# Antibody recognition of a Pseudonocardia L,D-transpeptidase domain

The starting design was an antibody Fv set against a largely loop-built surface of an L,D-TPase catalytic domain-containing protein from Pseudonocardia. All structures and binding outcomes described here were computed, not measured.

Target: MLIAPVAQAAPGAAGAAQPAGGSTSLVEGTPCTVTAKACVDLTSRQAWLITDGKVDGGPVPMMPGAPDQPTPVGTFHVQWKDPHHVNTLNQSMPWSVFFADGGVAFHEGSLQRYSAGCVHLTDADAQHYYETLQVGDEVQVH

Starting Fv: VH: QVQLVQSGAEVKKPGASVKVSCKASGYTFTDYYINWVRQAPGQGLEWMGLIDPEDGDTNYAQKLQGRVTMTTDTSTSTAYMELRSLRSDDTAVYYCARVLYPRGLGYWGQGTLVTVSS VL: DIQMTQSPSSLSASVGDRVTITCKASQNIHNFLGWYQQKPGKAPKRLIYSASTLDSGVPSRFSGSGSGTEFTLTISNLQPEDFATYYCQQLFKLPKTFGQGTKLEIK

The two are predicted to dock like this:
């Protein structure tokens, strides 16, 4: 009996082009445009660091929010950072890089279970993201 | 839909303990933290602590550390707050509230008046 | 602990007025700030979270603004049902401290 084809990744991962006033090129190997400094693909559960329009770190594995607590899609900017953040559920968020309203950050966390919206990374990757990303840097989530 | 229903008012003597219950319905109990907040007569709101129903982890306000225990019973979807060694200044309305991080206390119980008097 | 200071502690206003309540944090809490309304004999009701996002079912005459250490709740076109005490709460660090409250009386 025929096996049904596996559904491909969401169109949003590839369609983030911005039209007005200039060309917006995708960074090769990612769904993100050349202005990104961090790139997240929710479907493949991968993230990249981007410098000068080229991947300079990644892909690395990540775990996003559950479908009922999703990581927001869109273009964001790093708001603030804290290497030792503890949230108001008394949960540790090591190497936090906050980029979206509602306490959404990159941080060290489980890659085995969904988050409540944050982008979980391994400890080494979270530390590297923290040390590389600066306030104001563009984060794209697809 | 989401409801938090608390136990009835209590009158206690100084030195006693009180255990207030908070029965949750309308959602998956273990998916959300429960916070406890109290309000003395004519006063503002005071955060007391929180509990994760999934694993029982707690965090208490420092001034109550050592006198408060928060627990849950997942089989009955009920949270409990026990305050020991009661003093007259523990007279308050005690609220349970469900939190969705980081949005704060979106659903509240009706409150339980605890009066501590000799 | 992060101290939250509301002002004024009370005010009176007429139906149709615009009122503003402020809340100051003792340290940067970014936008981790909620506003609550409490009517006499009732539990508090969340109005606003993340400093400026209205909770579901809250009338659009309520608005929140601010970030960092200073925040405002504005009620436009004040209605009789808006008589209540209002609290801010910081949601950045434990313990989740509240402001001392602002009692709004309708003339």
């Amino acid at each position: 009996m025929l096996i049904a084809p596996v559904a491909q990744a969401a169109p949003g991962a590839a369609g983030a082009a911005q039209p007005a006033g200039g060309s917006t090129s995708l960074v090769e190997g990612t769904p993100c445009t050349v202005t990104a400094k961090a790139c997240v693909d929710l479907t493949s559960r991968q993230a990249w660091l981007i410098t000068d329009g080229k991947v300079d770190g990644g892909p690395v594995p990540m775990m996003p929010g559950a479908p009922d607590q999703p990581t927001p899609v869109g273009t964001f900017h790093v708001q603030w950072k804290d290497p030792h953040h503890v949230n108001t559920l008394n949960q540790s968020m090591p190497w936090s890089v906050f980029f979206a309203d509602g306490g959404v950050a990159f941080h060290e966390g489980s890659l085995q279970r969904y988050s409540a919206g944050c982008v979980h990374l391994t400890d080494a990757d979270a530390q590297h993201y923290y040390e590389t990303l600066q306030v104001g840097d563009e984060v794209q989530v697809h | 839909q989401v409801q938090l229903v608390q136990s009835g008012a209590e009158v206690k003597k100084p030195g006693a303990s009180v255990k207030v219950s908070c029965k949750a319905s309308g959602y998956t109990f273990t998916d959300y933290y429960i916070n406890w907040v109290r309000q003395a007569p004519g006063q503002g709101l005071e955060w007391m602590g929180l509990i994760d129903p999934e694993d029982g982890d707690t965090n208490y306000a420092q001034k109550l550390q050592g006198r408060v225990t928060m627990t849950t019973d997942t089989s009955t979807s009920t949270a409990y707050m026990e305050l020991r060694s009661l003093r007259s200044d523990d007279t308050a309305v005690y609220y349970c509230a469900r939190v969705l991080y980081p949005r704060g206390l979106g659903y509240w119980g009706q409150g339980t008046l605890v009066t501590v008097s000799s | 602990d992060i101290q939250m200071t509301q002002s004024p502690s009370s005010l009176s206003a007429s139906v149709g007025d615009r009122v503003t309540i402020t809340c100051k944090a003792s340290q940067n809490i970014h936008n981790f700030l909620g506003w609550y309304q409490q009517k006499p004999g009732k539990a508090p009701k969340r109005l606003i979270y993340s400093a400026s996002t209205l909770d579901s079912g809250v009338p659009s005459r309520f608005s929140g603004s601010g970030s960092g250490t200073e925040f405002t709740l504005t009620i436009s076109n004040l209605q009789p049902e808006d008589f209540a005490t209002y609290y801010c709460q910081q949601l950045f660090k434990l313990p989740k401290t509240f402001g001392q409250g602002t009692k709004l009386e309708i003339k």

HC and LC mark the antibody's heavy and light chains, each numbered sequentially; residues without a prefix belong to the target.

LC H30, LC F32 and LC F92 gathered around W80, while LC L94 and LC K96 rested on T88. HC Y33 and HC Y101 packed against L89. Hydrogen bonds joined HC Y33 to Q91 and LC N31 to D101, and HC E54 formed a salt bridge with R113. Each mutant was built from the incumbent, the best design so far.

## 1. HC Y101G + LC H30Y

HC Y101, in CDR-H3, lay on N87 and L89, and LC H30, in CDR-L1, on W80. I'd call this pair a heavy loser for predicted binding. No reliable pose emerged. Losing the tyrosine's broad packing surface was a plausible cause, though neither replacement was tested alone.

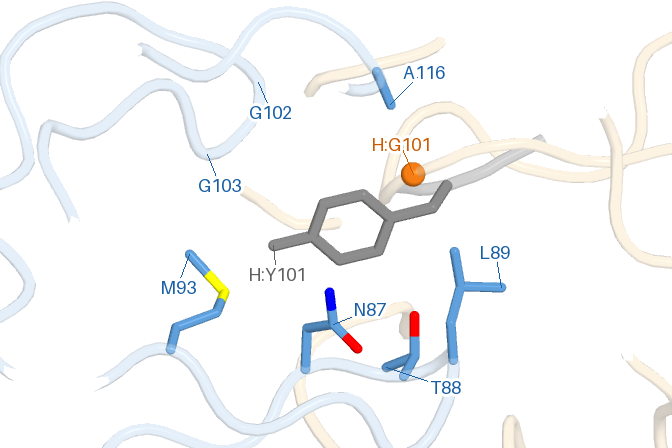
HC Y101G near N87 and L89, with the old side chain gray, the new orange and target residues blue. Only one of the repeated predictions is pictured each time, with dashes for its possible hydrogen bonds; some don't hold up in repeat predictions, and the text doesn't count them.

## 2. LC F92G

LC F92, in CDR-L3, packed against W80 and H85. Benchmarked against the incumbent, the mutant ranked far lower for predicted binding. It could not be placed with confidence, probably because glycine left both target rings uncovered and loosened the loop.

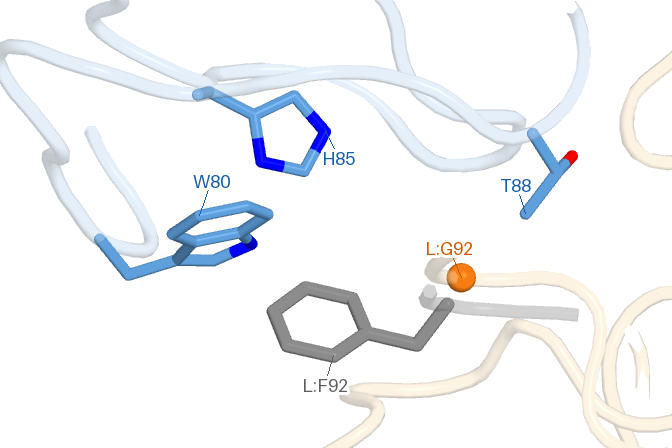
LC F92G, overlaid on the earlier pose, beside W80 and H85.

## 3. LC L91K

LC L91, in CDR-L3, only grazed T88. With lysine there, the prediction was a much worse binder. No dependable pose was found; a long, positive side chain may have been hard to accommodate.

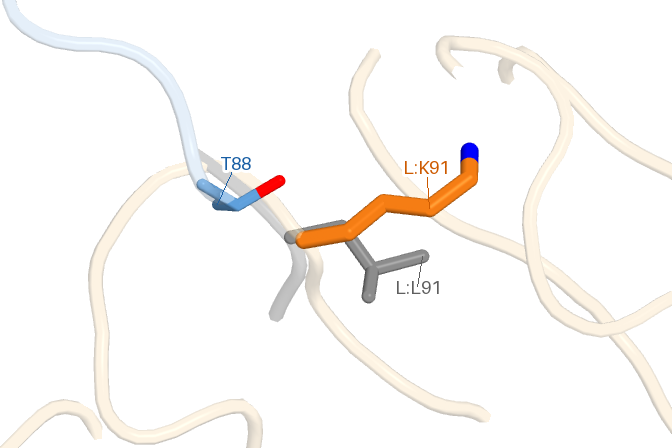
LC L91K beside T88.

## 4. LC L91D

The same leucine, marginally touching T88, became aspartate. I'd call LC L91D a big winner for predicted binding, and it became the incumbent. The aspartate packed on T88 and hydrogen-bonded to it, with a backbone bond as well. LC K96 left T88, and HC Y101 gained a backbone hydrogen bond with Q69. A compact acceptor apparently suited threonine's hydroxyl better than a hydrocarbon did.

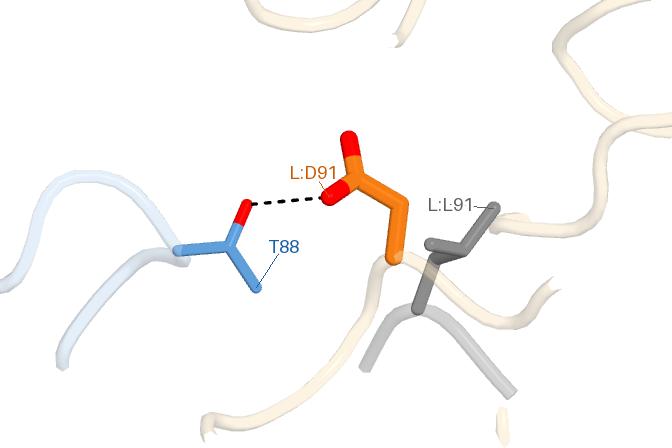
LC L91D beside T88.

## 5. HC V99D + HC R103E

In CDR-H3, HC V99 touched L89, while HC R103 had no steady partner. Against the incumbent, the mutant ranked about equally for predicted binding and was not kept. The aspartate still touched L89 and the glutamate engaged nothing, so the added negative charge seemingly found no use.

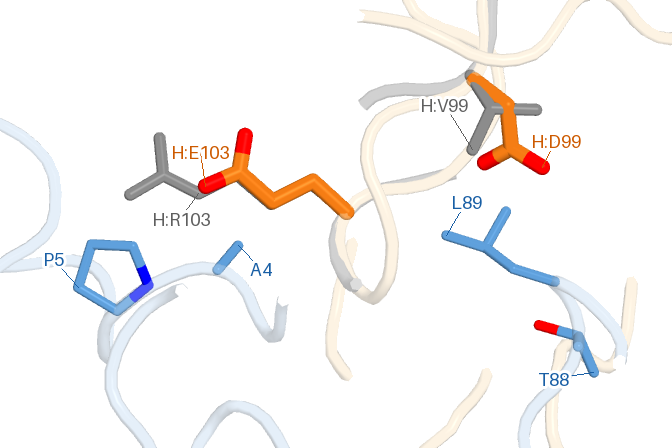
HC V99D + HC R103E near T88 and L89, with the old binder overlaid on the new pose.

## 6. HC P102Q

HC P102, in CDR-H3, rested on G102. Glutamine gave a better predicted binder and was carried forward. It covered both G102 and G103. Neighbouring HC Y101 gave up its bond to Q69 but packed on M93 and G103 and hydrogen-bonded to the G103 backbone. Removing proline's constraint may have let the loop settle against this glycine-lined surface.

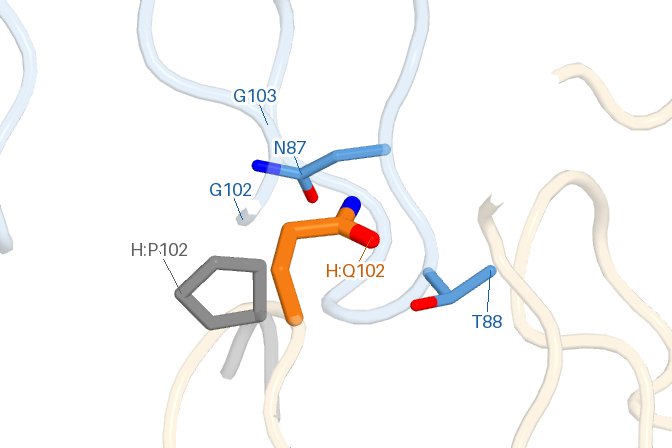
HC P102Q near G102 and G103, with the old binder overlaid on the new pose.

## 7. HC L100K + LC S52R

HC L100, in CDR-H3, packed on Q69; LC S52, in CDR-L2, had no lasting contact. I'd call the pair a winner for predicted binding, and both were retained. The lysine formed a salt bridge with D68 and packed on A116, while the arginine bridged to D101. HC Y101 regained its bond with Q69, which HC R103 now also touched. Charge complementarity probably helped, though neither replacement could be credited separately.

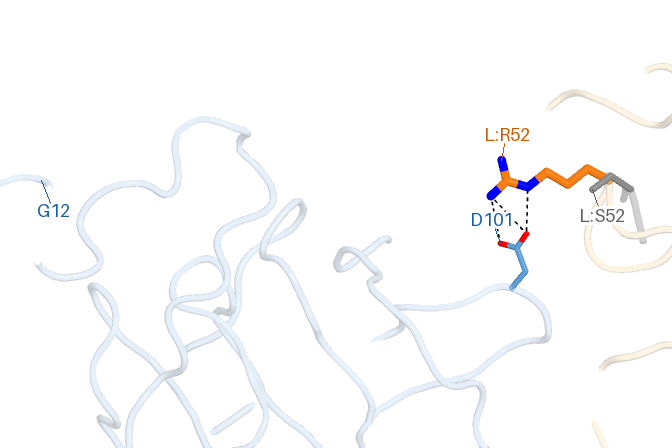
LC S52R with D101 and G12.

## 8. HC L50F + LC F32I

HC L50, in CDR-H2, brushed T88 and L89; LC F32, in CDR-L1, spanned W80, F98 and G103. Benchmarked against the incumbent, the mutant ranked about level for predicted binding and was set aside. The new phenylalanine packed on L89, while the isoleucine kept only W80. LC Y49 reached G102 and LC T53 bonded to D101, so gains may have offset losses.

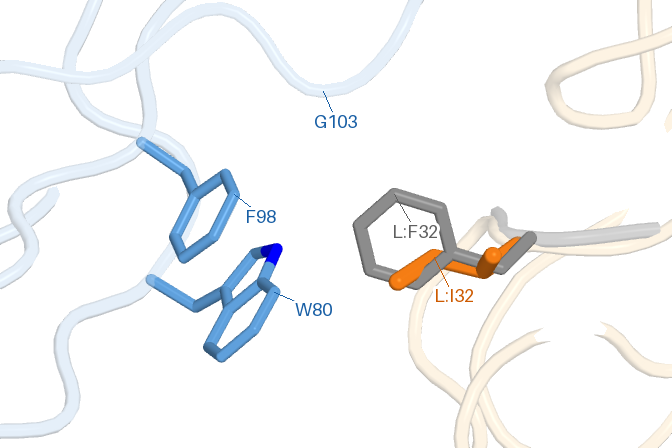
LC F32I with W80, F98 and G103.

## 9. LC H30D

LC H30 lay against W80. Aspartate made a far worse predicted binder. In a shifted pose, it hydrogen-bonded to the G102 and G103 backbone but sat close to the like-charged D101. The HC K100 bridge to D68 and the HC Y33 bond to Q91 disappeared. Repulsion and lost ring packing probably outweighed the new contacts.

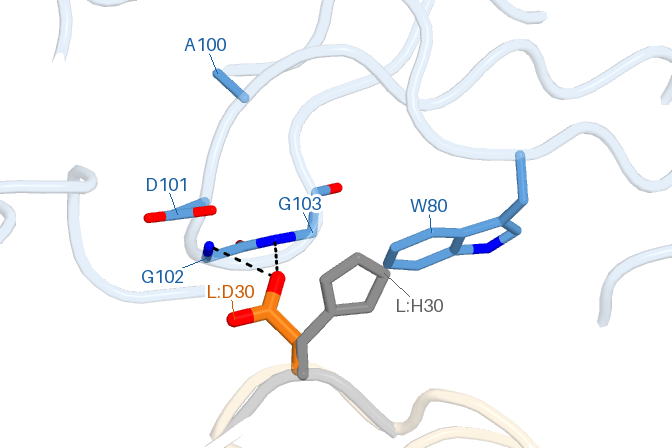
LC H30D near W80 and D101, with the old binder overlaid on the new pose.

## 10. HC K100T + HC Q102H

HC K100 bridged to D68 and touched A116, and HC Q102 covered G102 and G103. I'd call this combination a major loser for predicted binding. It yielded no trustworthy pose. Threonine could not preserve the salt bridge, but histidine may also have fitted poorly against the glycines.

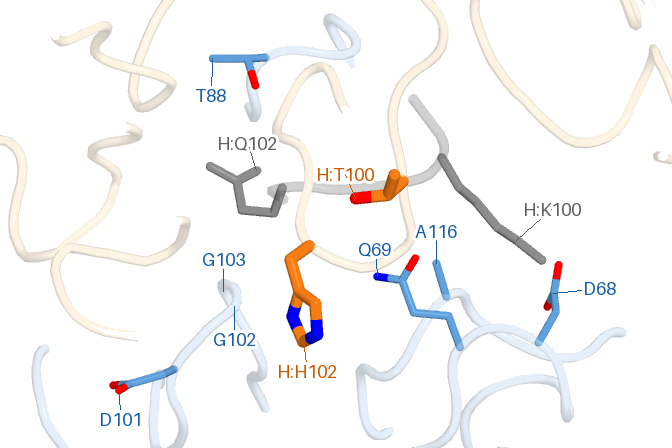
HC K100T + HC Q102H, overlaid on the earlier pose, near D68, G102, G103 and A116.

## 11. HC R103G

HC R103 now packed on Q69. Compared with the incumbent, the mutant ranked far lower for predicted binding. The pose moved, the glycine merely skimmed T88, and HC K100 lost D68 and A116. Since glutamate had been tolerated here in mutant 5, glycine's flexibility was a likelier cause than the missing charge.

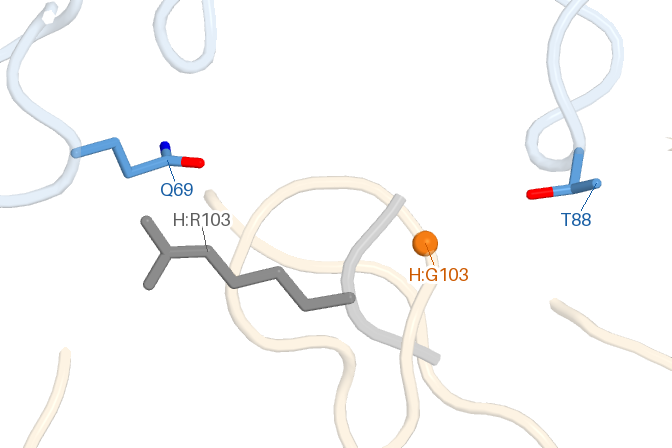
HC R103G with Q69 and T88.

## 12. HC Y33F + LC L94Q

HC Y33, in CDR-H1, packed on L89 and bonded to Q91; LC L94, in CDR-L3, touched T88 and N90. The prediction was essentially no change in binding, and the incumbent stayed. Phenylalanine kept L89 without the Q91 bond, while glutamine packed on T88 and bonded to its backbone. One hydrogen bond may have compensated for the other.

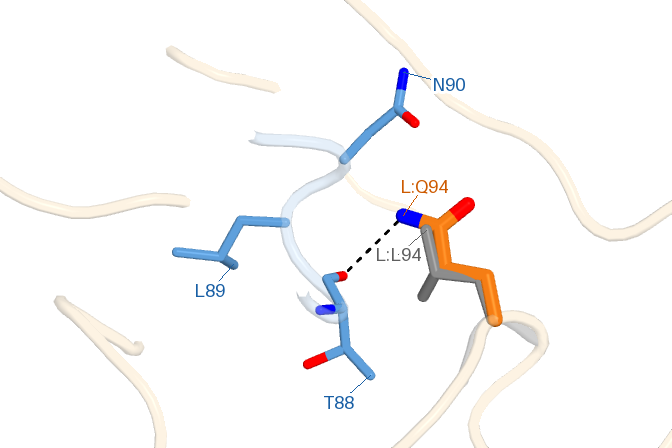
LC L94Q near T88 and N90, with the old binder overlaid on the new pose.

## 13. LC T53Q + LC D91Y

LC T53, in CDR-L2, scarcely reached D101, whereas LC D91 packed on and bonded to T88. I'd call the pair a severe loser for predicted binding. No convincing pose resulted. Tyrosine may have crowded T88, although the glutamine's share was unresolved.

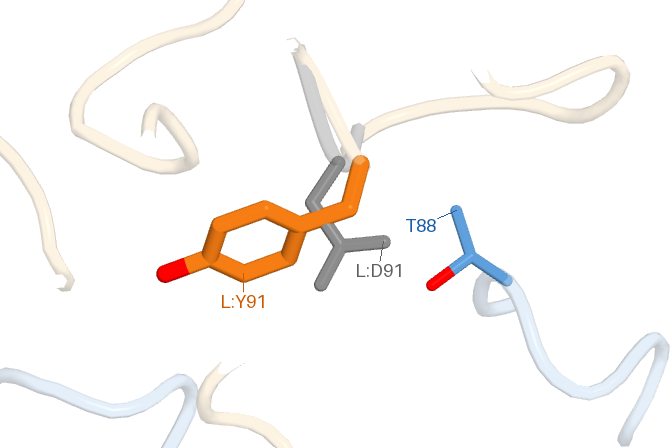
LC D91Y, overlaid on the earlier pose, beside T88.

## 14. HC Y32L + HC E54Q

HC Y32, in CDR-H1, hydrogen-bonded to D68; HC E54, in CDR-H2, by now only grazed R113. Benchmarked against the incumbent, the mutant ranked far lower for predicted binding. The pose shifted, leaving leucine barely on Q69 and glutamine without a steady partner. HC K100 also lost its salt bridge, so releasing D68 was a plausible, though not isolated, cause.

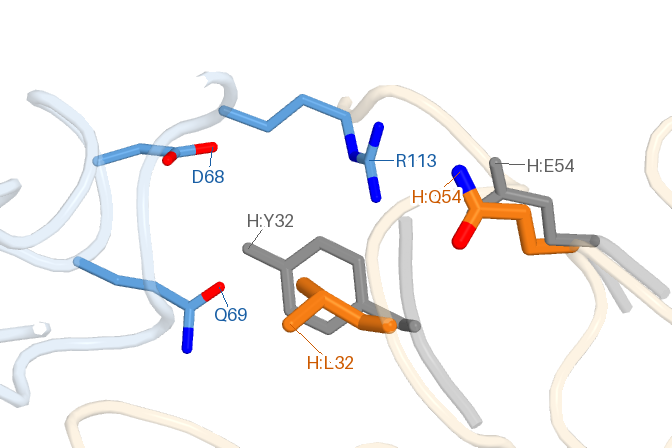
HC Y32L + HC E54Q with D68, Q69 and R113.

## 15. LC D91H

LC D91, hydrogen-bonded to T88, was replaced alone. Histidine gave a much worse predicted binder, with no credible pose. Taken with lysine and tyrosine, and the tolerated leucine, this suggested a site with little room for long or ring-bearing side chains.

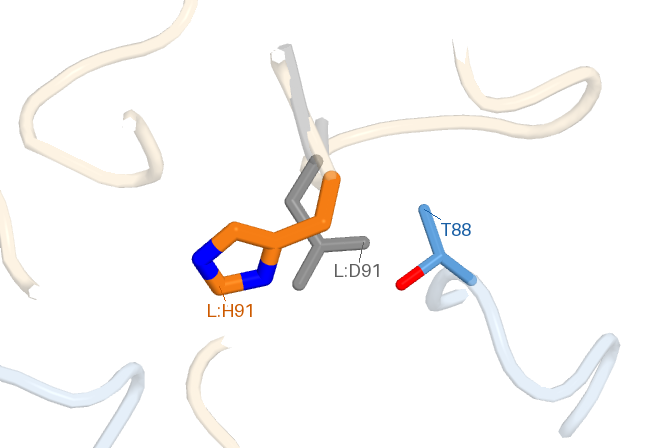
LC D91H, overlaid on the earlier pose, beside T88.

## 16. LC L94G

LC L94 packed on T88 and N90. I'd call LC L94G a substantial loser for predicted binding. Glycine hardly touched N87 and T88, the pose slid, and HC K100 lost D68 and A116. Since glutamine had been tolerated in mutant 12, the position seemed to need side-chain bulk more than hydrophobicity.

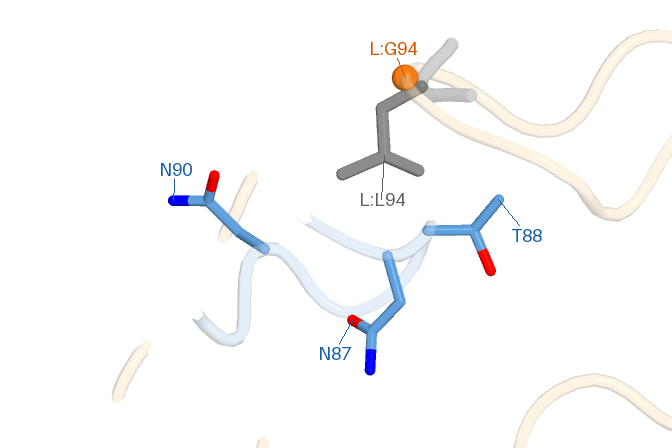
LC L94G with N87, T88 and N90.

## What the predictions favored

The best design was mutant 7, carrying LC L91D, HC P102Q, HC L100K and LC S52R. Its interface was confidently modelled, and its predicted binding far surpassed that of the start.

Final Fv: VH: QVQLVQSGAEVKKPGASVKVSCKASGYTFTDYYINWVRQAPGQGLEWMGLIDPEDGDTNYAQKLQGRVTMTTDTSTSTAYMELRSLRSDDTAVYYCARVKYQRGLGYWGQGTLVTVSS VL: DIQMTQSPSSLSASVGDRVTITCKASQNIHNFLGWYQQKPGKAPKRLIYSARTLDSGVPSRFSGSGSGTEFTLTISNLQPEDFATYYCQQDFKLPKTFGQGTKLEIK

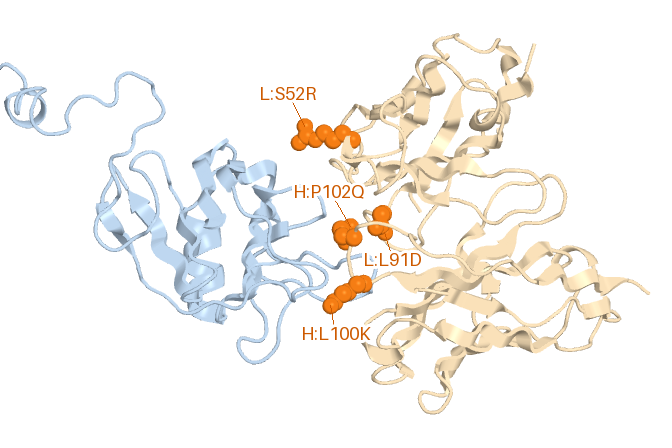
The final complex, with the target pale blue, the binder pale orange and side chains that differ from the start as orange spheres.

The predictions favored a compact hydrogen-bond acceptor at LC 91 facing T88, supported by leucine or a similarly sized side chain at LC 94. Around W80 they favored rings at LC 92 and LC 30, while LC 32 accepted isoleucine in a paired change. Tyrosine at HC 101 spread across N87, L89, M93 and G103, with glutamine preferred to proline beside it. The acidic D68 and D101 were met by positive side chains at HC 100 and LC 52, introduced together, and by hydrogen bonds from HC Y32 and LC N31.

The models disfavored long or ring-bearing residues at LC 91, an acid at LC 30 near D101, and glycine at LC 92, LC 94 or HC 103. Paired changes that removed HC Y101, or either partner of D68, were also predicted to weaken binding sharply.